# Tuning a nanobody against a hemerythrin-like protein

The target was a hemerythrin-like iron-binding protein from Fusibacter. The site was a mostly helical surface, with a hydrophobic patch bordered by charged and polar side chains.

Target sequence: MIWDESLAVGNEIIDHQHQQLFSIATQLETLFEAYSETDDNYDEIIRILIKLHLYTMKHFEAEEKILEAVDFPGLAMHKKEHQRFILFLERIKVEAIETDRYQTLLDLLAYVVNWIMSHVKGTDSAYVPYLPCEVKL

Starting nanobody sequence: EVQLVESGGGLVQPGGSLRLSCAASGFTFDDSYTSWVRQAPGKGLEWVSYIIDDGGGTNYADSVKGRFTISRDNSKNTLYLQMNSLRAEDTASYYCARIEDDEDLTEVWGQGTLVTVSS

A model of the two together, with the target as the first chain:
Amino acid sequence: MIWDESLAVGNEIIDHQHQQLFSIATQLETLFEAYSETDDNYDEIIRILIKLHLYTMKHFEAEEKILEAVDFPGLAMHKKEHQRFILFLERIKVEAIETDRYQTLLDLLAYVVNWIMSHVKGTDSAYVPYLPCEVKL
Amino acid sequence: EVQLVESGGGLVQPGGSLRLSCAASGFTFDDSYTSWVRQAPGKGLEWVSYIIDDGGGTNYADSVKGRFTISRDNSKNTLYLQMNSLRAEDTASYYCARIEDDEDLTEVWGQGTLVTVSS
Repeated sequence: MIWDESLAVGNEIIDHQHQQLFSIATQLETLFEAYSETDDNYDEIIRILIKLHLYTMKHFEAEEKILEAVDFPGLAMHKKEHQRFILFLERIKVEAIETDRYQTLLDLLAYVVNWIMSHVKGTDSAYVPYLPCEVKL
Repeated sequence: EVQLVESGGGLVQPGGSLRLSCAASGFTFDDSYTSWVRQAPGKGLEWVSYIIDDGGGTNYADSVKGRFTISRDNSKNTLYLQMNSLRAEDTASYYCARIEDDEDLTEVWGQGTLVTVSS
């Protein structure tokens, strides 16, 4: 999925981190397109999943701190959505990747792309009115 | 330059204990997220554990829950993995990993430390 300025929430830290999440998703897509039964890229895929896991935790903590500072009333539910995505990443089974790698990667990419888009476009839009506004002409 | 160096690996009997260290340089753990990852000989990478900056959350792979404890000491800029009740299937090279929030999302990995659990 390509970043579109209409996805911006108006906070420089959050918008930067959202773009970085899109970049990680693109790295996964690139590895999937390069997938070959004779070219074992399993360790590369796992490294990108670890990158996604670590960066997502960084982003969720930063986002949640910003939302807490503005007293966003939906923070508890927002944290639950974050926790579900982290749990998904933690439950990716090494056995499934080893035995049905193509389908597991396809499902992972689809889930990650859909989650990021739904979260950024839908869920995160709810807090936009609570963020401090800096207007540049 | 950001660097991670693991240490504390070795040979241990089943049921034994071992503590791994991950020493960081070029950054501080105060604002960092670091994970332990392992790779058994001839197998793929497996996530083990992570800890978040404020100490608000730790989590573990199901295979190590209740046996392994992740911790850190910000004054020593060091991450630890306490491994208890070790099993043969815990034999692996253990790595710590971090992601830099730079333009390239640079991955920083240590060289790994080998843990062998054998009777």

All structures and outcomes were computed rather than measured, with each effect judged by comparing predicted interfaces. Each trial applied swaps to the baseline, the best nanobody so far. Residues are numbered sequentially along each chain, not by an antibody scheme.

## Trial 1: I99Y and E107R

In CDR3, I99 rested against the target's K51 and L54, while E107 formed salt bridges with its R47 and K51. The predicted effect of I99Y with E107R was much weaker binding, so the baseline stayed.

The variant could not be placed reliably. Charge repulsion or crowding by tyrosine may have been responsible.

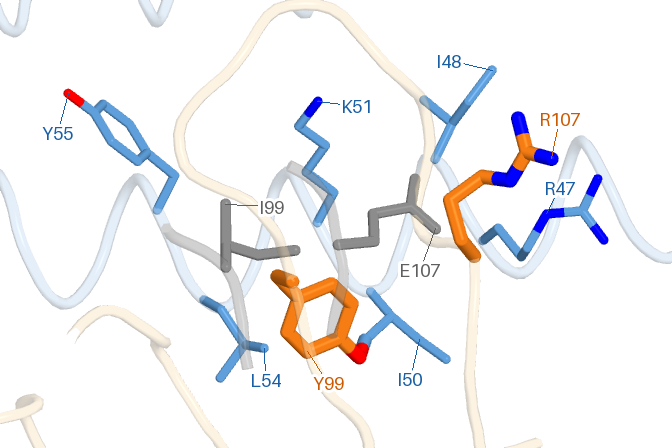
I99Y and E107R near target R47, K51 and L54, with old side chains gray, new ones orange and target residues blue. Dashes in these pictures mark polar contacts in a single prediction; the text goes by what most predictions agree on, which may be fewer bonds.

## Trial 2: Y33Q and N59R

Y33 in CDR1 touched target M57 and K58 and hydrogen-bonded to E61; N59 in CDR2 hydrogen-bonded to target E90. For the Y33Q and N59R variant, predicted binding improved, and it became the baseline.

Q33 lay against target L54 and K58, and R59 formed a salt bridge with E90. That charge pair may have helped, though the swaps arrived together.

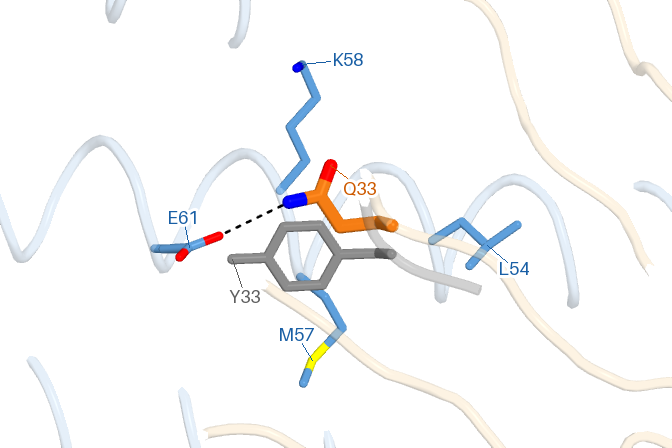
Y33Q beside target L54, M57, K58 and E61.

## Trial 3: S35D and D53N

S35 in CDR1 contacted target L54, and D53 in CDR2 sat near the similarly charged target E61. The model predicted that S35D with D53N weakened the interface, and both were dropped.

D35 still met L54, while N53 hardly reached E61. Placing a charge against leucine plausibly cost more than easing the repulsion gained.

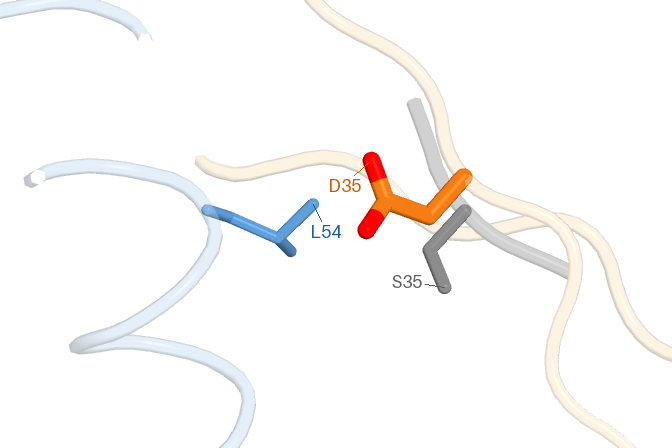
S35D beside target L54.

## Trial 4: Q33Y

Q33 leaned on target L54 and K58. With Q33Y installed, the nanobody was predicted to be an equivalent binder, so glutamine stayed.

The restored tyrosine kept both contacts and hydrogen-bonded to target E61. This suggested that the earlier gain had not depended on glutamine.

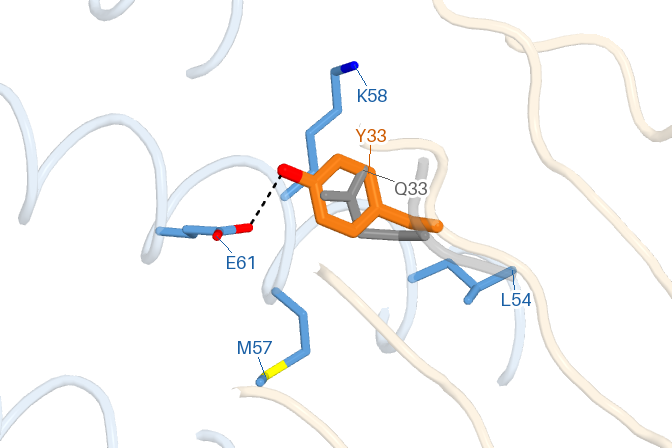
Q33Y among target L54, M57, K58 and E61.

## Trial 5: Y50F

Y50 in CDR2 touched target H53 and L54 and hydrogen-bonded to the histidine. Following Y50F, the nanobody was expected to bind more strongly, and the swap was kept.

F50 contacted target H53, L54 and M57, and the nanobody's D62 gained a salt bridge with target K93. Removing the hydroxyl probably suited this largely hydrophobic patch, despite the lost hydrogen bond.

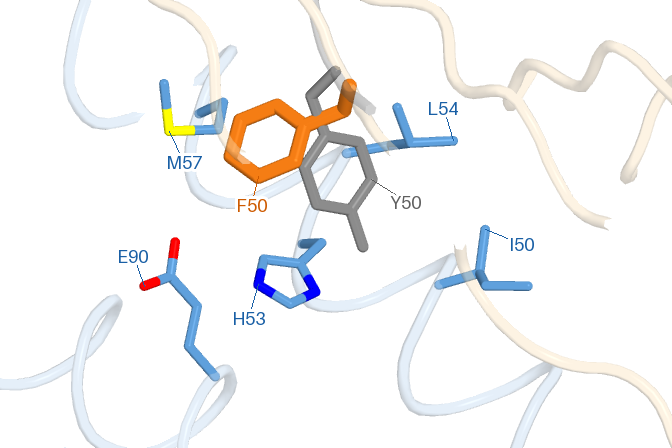
Y50F against target H53, L54 and M57.

## Trial 6: D104N

D104 in CDR3 only grazed target Q27 and K51. In the D104N mutant, predicted binding was preserved, and the baseline stood.

N104 was just as peripheral, which probably explained why its charge mattered little.

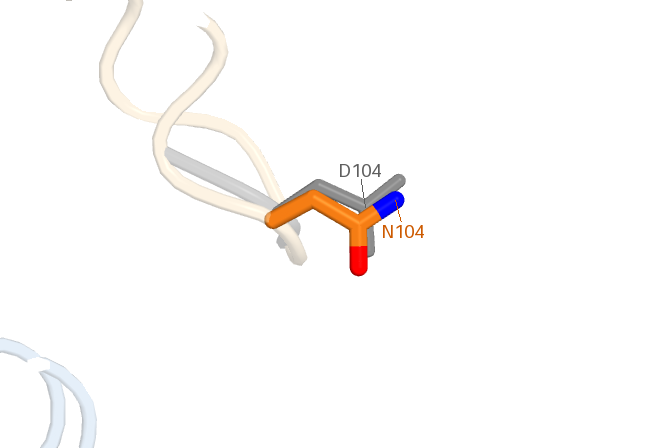
D104N, with no target residue near enough to draw.

## Trial 7: L105F and E107D

L105 in CDR3 nestled among target Q20, I24, K51 and Y55; E107 touched target R47 and salt-bridged K51. The expected effect of L105F with E107D was far weaker binding, and neither was retained.

F105 kept the same partners, while D107 held the salt bridge but lost R47. Hydrogen bonds from nanobody Q33 and D101 to target E61 and H16, respectively, also disappeared. The bulkier ring or the shorter acid may have shifted the fit.

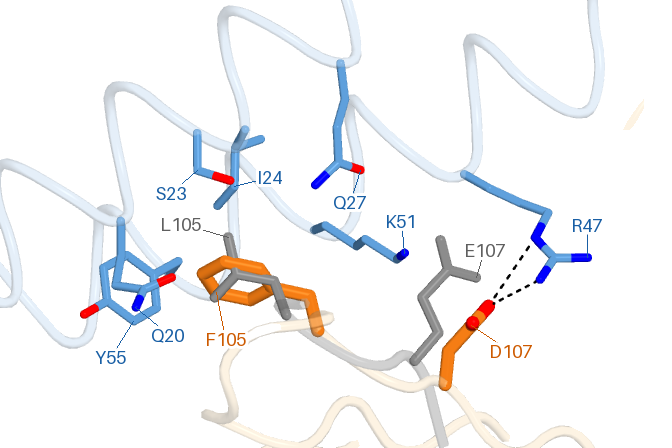
L105F and E107D near target Q20, I24, R47, K51 and Y55.

## Trial 8: R59N and D104N

R59 touched target I86 and salt-bridged E90, while D104 skimmed target Q27 and K51. For the R59N and D104N variant, modelled binding persisted essentially unchanged, leaving the baseline in place.

N104 remained marginal, and N59 hydrogen-bonded to target H53. The nanobody's K65 picked up a salt bridge with E90, perhaps compensating for the missing arginine.

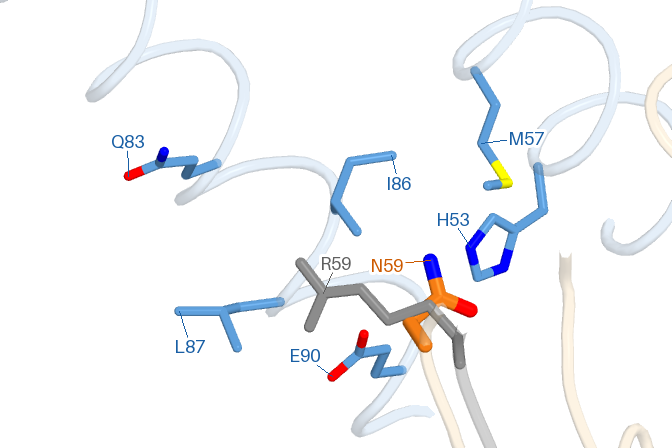
R59N near target H53, I86 and E90.

## Trial 9: E107L

E107 lay along target R47 and K51, pairing with the lysine's charge. The model predicted that E107L strengthened the interface, making this the baseline.

L107 touched both residues and also reached target I50. Arginine and lysine have long hydrocarbon stems, and covering these and the isoleucine was apparently worth more than the salt bridge.

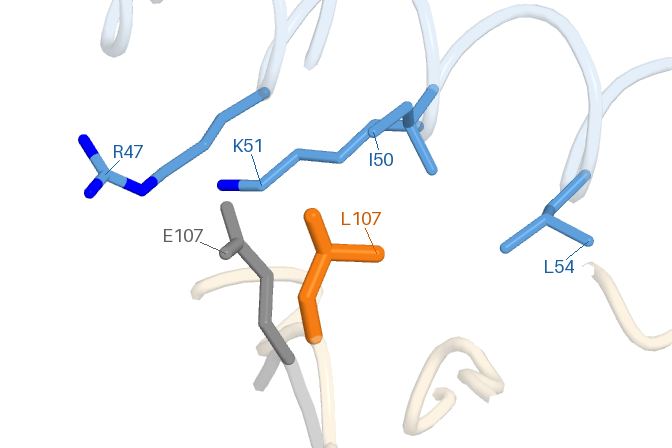
E107L against target R47, I50 and K51.

## Trial 10: Q33H

Q33 now contacted target M57 and K58 and hydrogen-bonded to E61. With Q33H installed, the nanobody was predicted to be an inferior binder, so glutamine remained.

H33 kept the packing but hydrogen-bonded to the K58 backbone instead. Glutamine and tyrosine could each reach E61, so losing that partner may explain the decline.

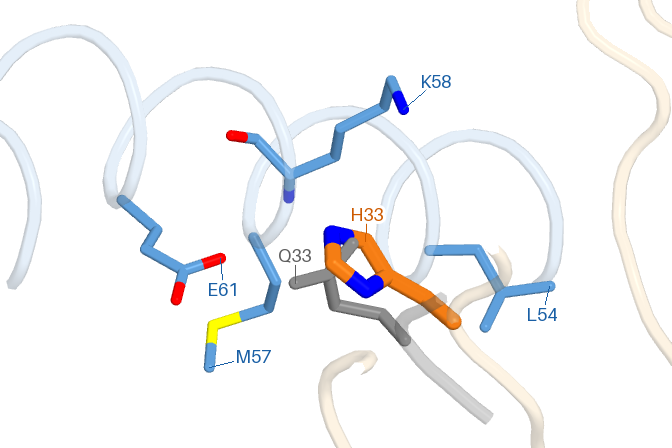
Q33H beside target M57, K58 and E61.

## Trial 11: D54R and L105E

D54 in CDR2 sat near the target's acidic E61, and L105 touched its Q20, I24 and Y55. Following D54R and L105E, the nanobody was expected to bind far more weakly, and both were discarded.

R54 salt-bridged target E68 but approached the target's positive K65 and K79. E105 hydrogen-bonded to target Q20, S23 and Q27, but both it and nanobody D101 lost packing against Y55. Repulsion at 54 or a partly buried charge at 105 could have outweighed the new bonds.

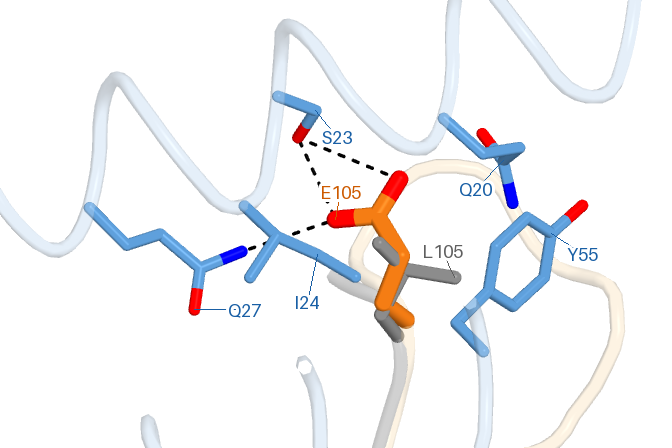
L105E among target Q20, S23, I24, Q27 and Y55.

## Trial 12: G57I and I99R

G57 in CDR2 scarcely met target M57, whereas I99 rested on target K51, L54 and Y55. In the G57I and I99R mutant, predicted binding was greatly diminished, and the baseline held.

I57 still made little contact. R99 touched Y55 but brought its charge close to target K58, making it the likelier, though unproven, cause.

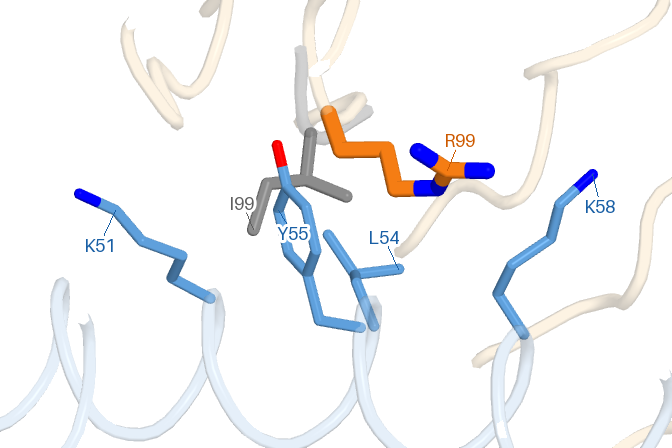
I99R near target K51, L54, Y55 and K58.

## Trial 13: L105N

L105 contacted target Q20, I24 and Y55, with a backbone hydrogen bond to K51. The predicted effect of L105N was neither stronger nor weaker binding, so leucine stayed.

N105 kept I24 and the backbone bond, and added hydrogen bonds to target S23 and Q27. These seemingly offset the lost packing without introducing a charge.

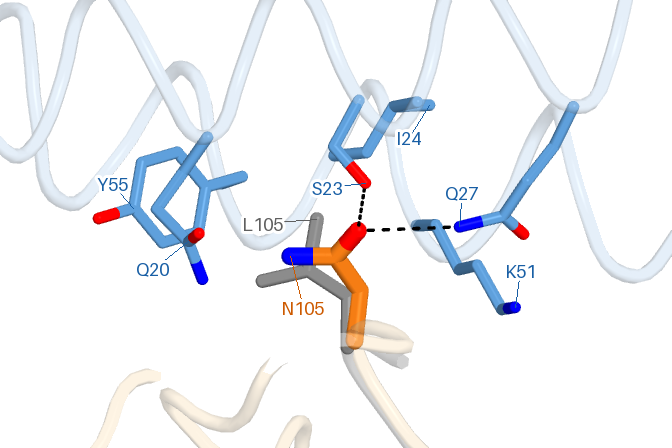
L105N beside target S23, I24, Q27 and K51.

## Trial 14: G57Y and R59N

G57 only brushed target M57, while R59 engaged target I86 and E90. For the G57Y and R59N variant, predicted binding stayed about the same, and neither swap was adopted.

Y57 lay against M57 and I86, and both new residues hydrogen-bonded to E90. Together they may have replaced what arginine supplied.

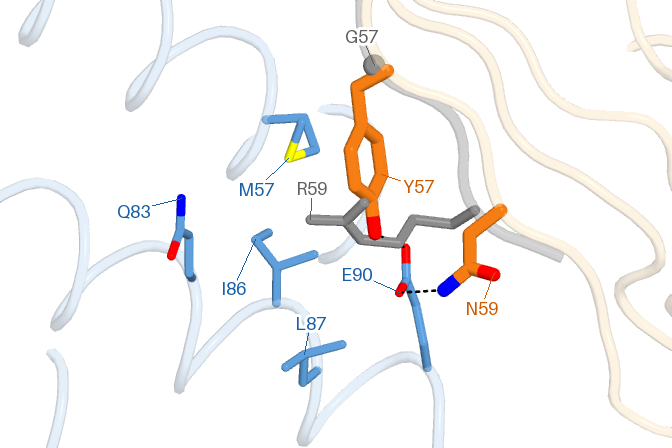
G57Y and R59N near target M57, I86 and E90.

## Trial 15: S35Y and F50Q

S35 lightly touched target L54, and F50 covered target I50, H53, L54 and M57. The model predicted that S35Y with F50Q severely weakened the interface, so the baseline remained.

No dependable pose emerged to explain this. Tyrosine may have been too large, or glutamine too polar for the hydrophobic patch.

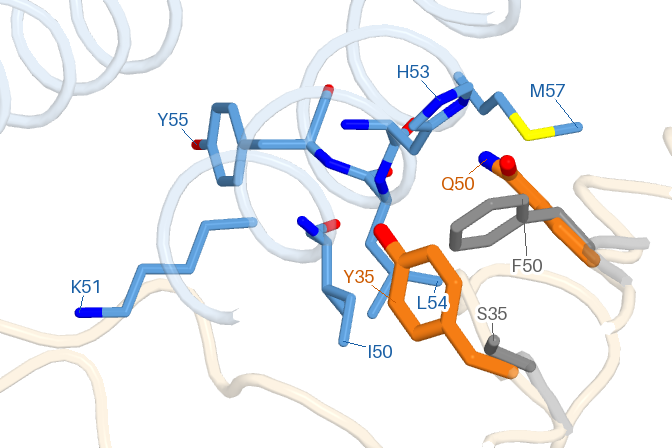
S35Y and F50Q laid onto the baseline's pose, near target I50, H53, L54 and M57.

## Trial 16: T34F and D53S

T34 in CDR1 made only glancing contact with target L54, and D53 sat near the like charge of target E61. With T34F and D53S installed, the nanobody was predicted to be a superior binder and became the baseline.

F34 still hardly touched L54, but S53 made side-chain and backbone hydrogen bonds with E61. Trading repulsion for hydrogen bonding was a plausible cause, although neither swap was tested alone.

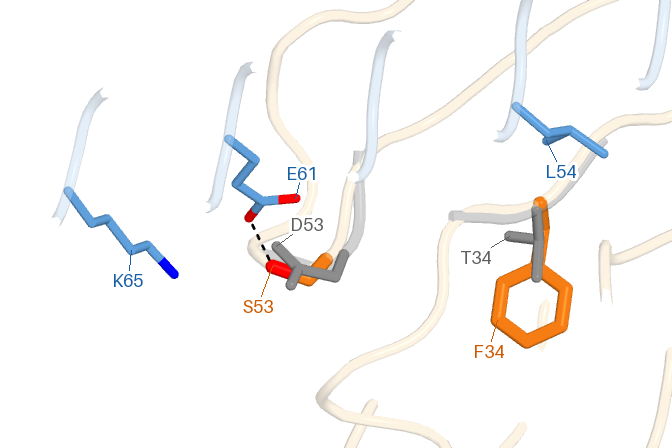
T34F and D53S with target L54, E61 and K65.

## The resulting design

The best design carried Y33Q, T34F, Y50F, D53S, N59R and E107L. It was predicted to bind far better than the start, with a confidently modelled interface.

Final sequence: EVQLVESGGGLVQPGGSLRLSCAASGFTFDDSQFSWVRQAPGKGLEWVSFIISDGGGTRYADSVKGRFTISRDNSKNTLYLQMNSLRAEDTASYYCARIEDDEDLTLVWGQGTLVTVSS

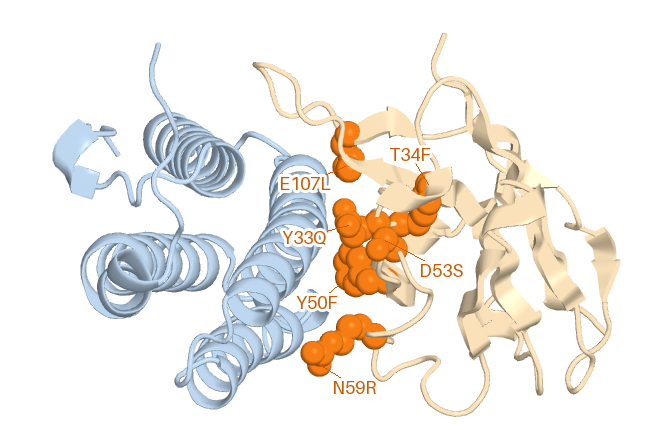
The final complex, with the target pale blue, the nanobody pale orange and changed side chains as orange spheres.

## What this target wants

The predictions favored hydrophobic cover over target I50, L54 and M57 and the stems of R47 and K51. Nanobody F50, I99 and L107 supplied it, alongside framework V37, L45, W47 and W109. Y50F and E107L gave the clearest evidence, since each helped alone.

Around that patch, they favored polar partners: nanobody Q33 (or tyrosine) and S53 for target E61, and the unvaried D101 for target H16, Q20 and Y55. R59 paired with target E90, though asparagine served when neighboring residues stepped in. Position 105 accepted leucine or asparagine.

The predictions argued against histidine at nanobody position 33. Less certainly, because these swaps came in pairs, they disfavored charge or bulk at 35, glutamine at 50, tyrosine at 99, phenylalanine or glutamate at 105, aspartate at 107, and arginine at 54, 99 or 107, near the target's lysines.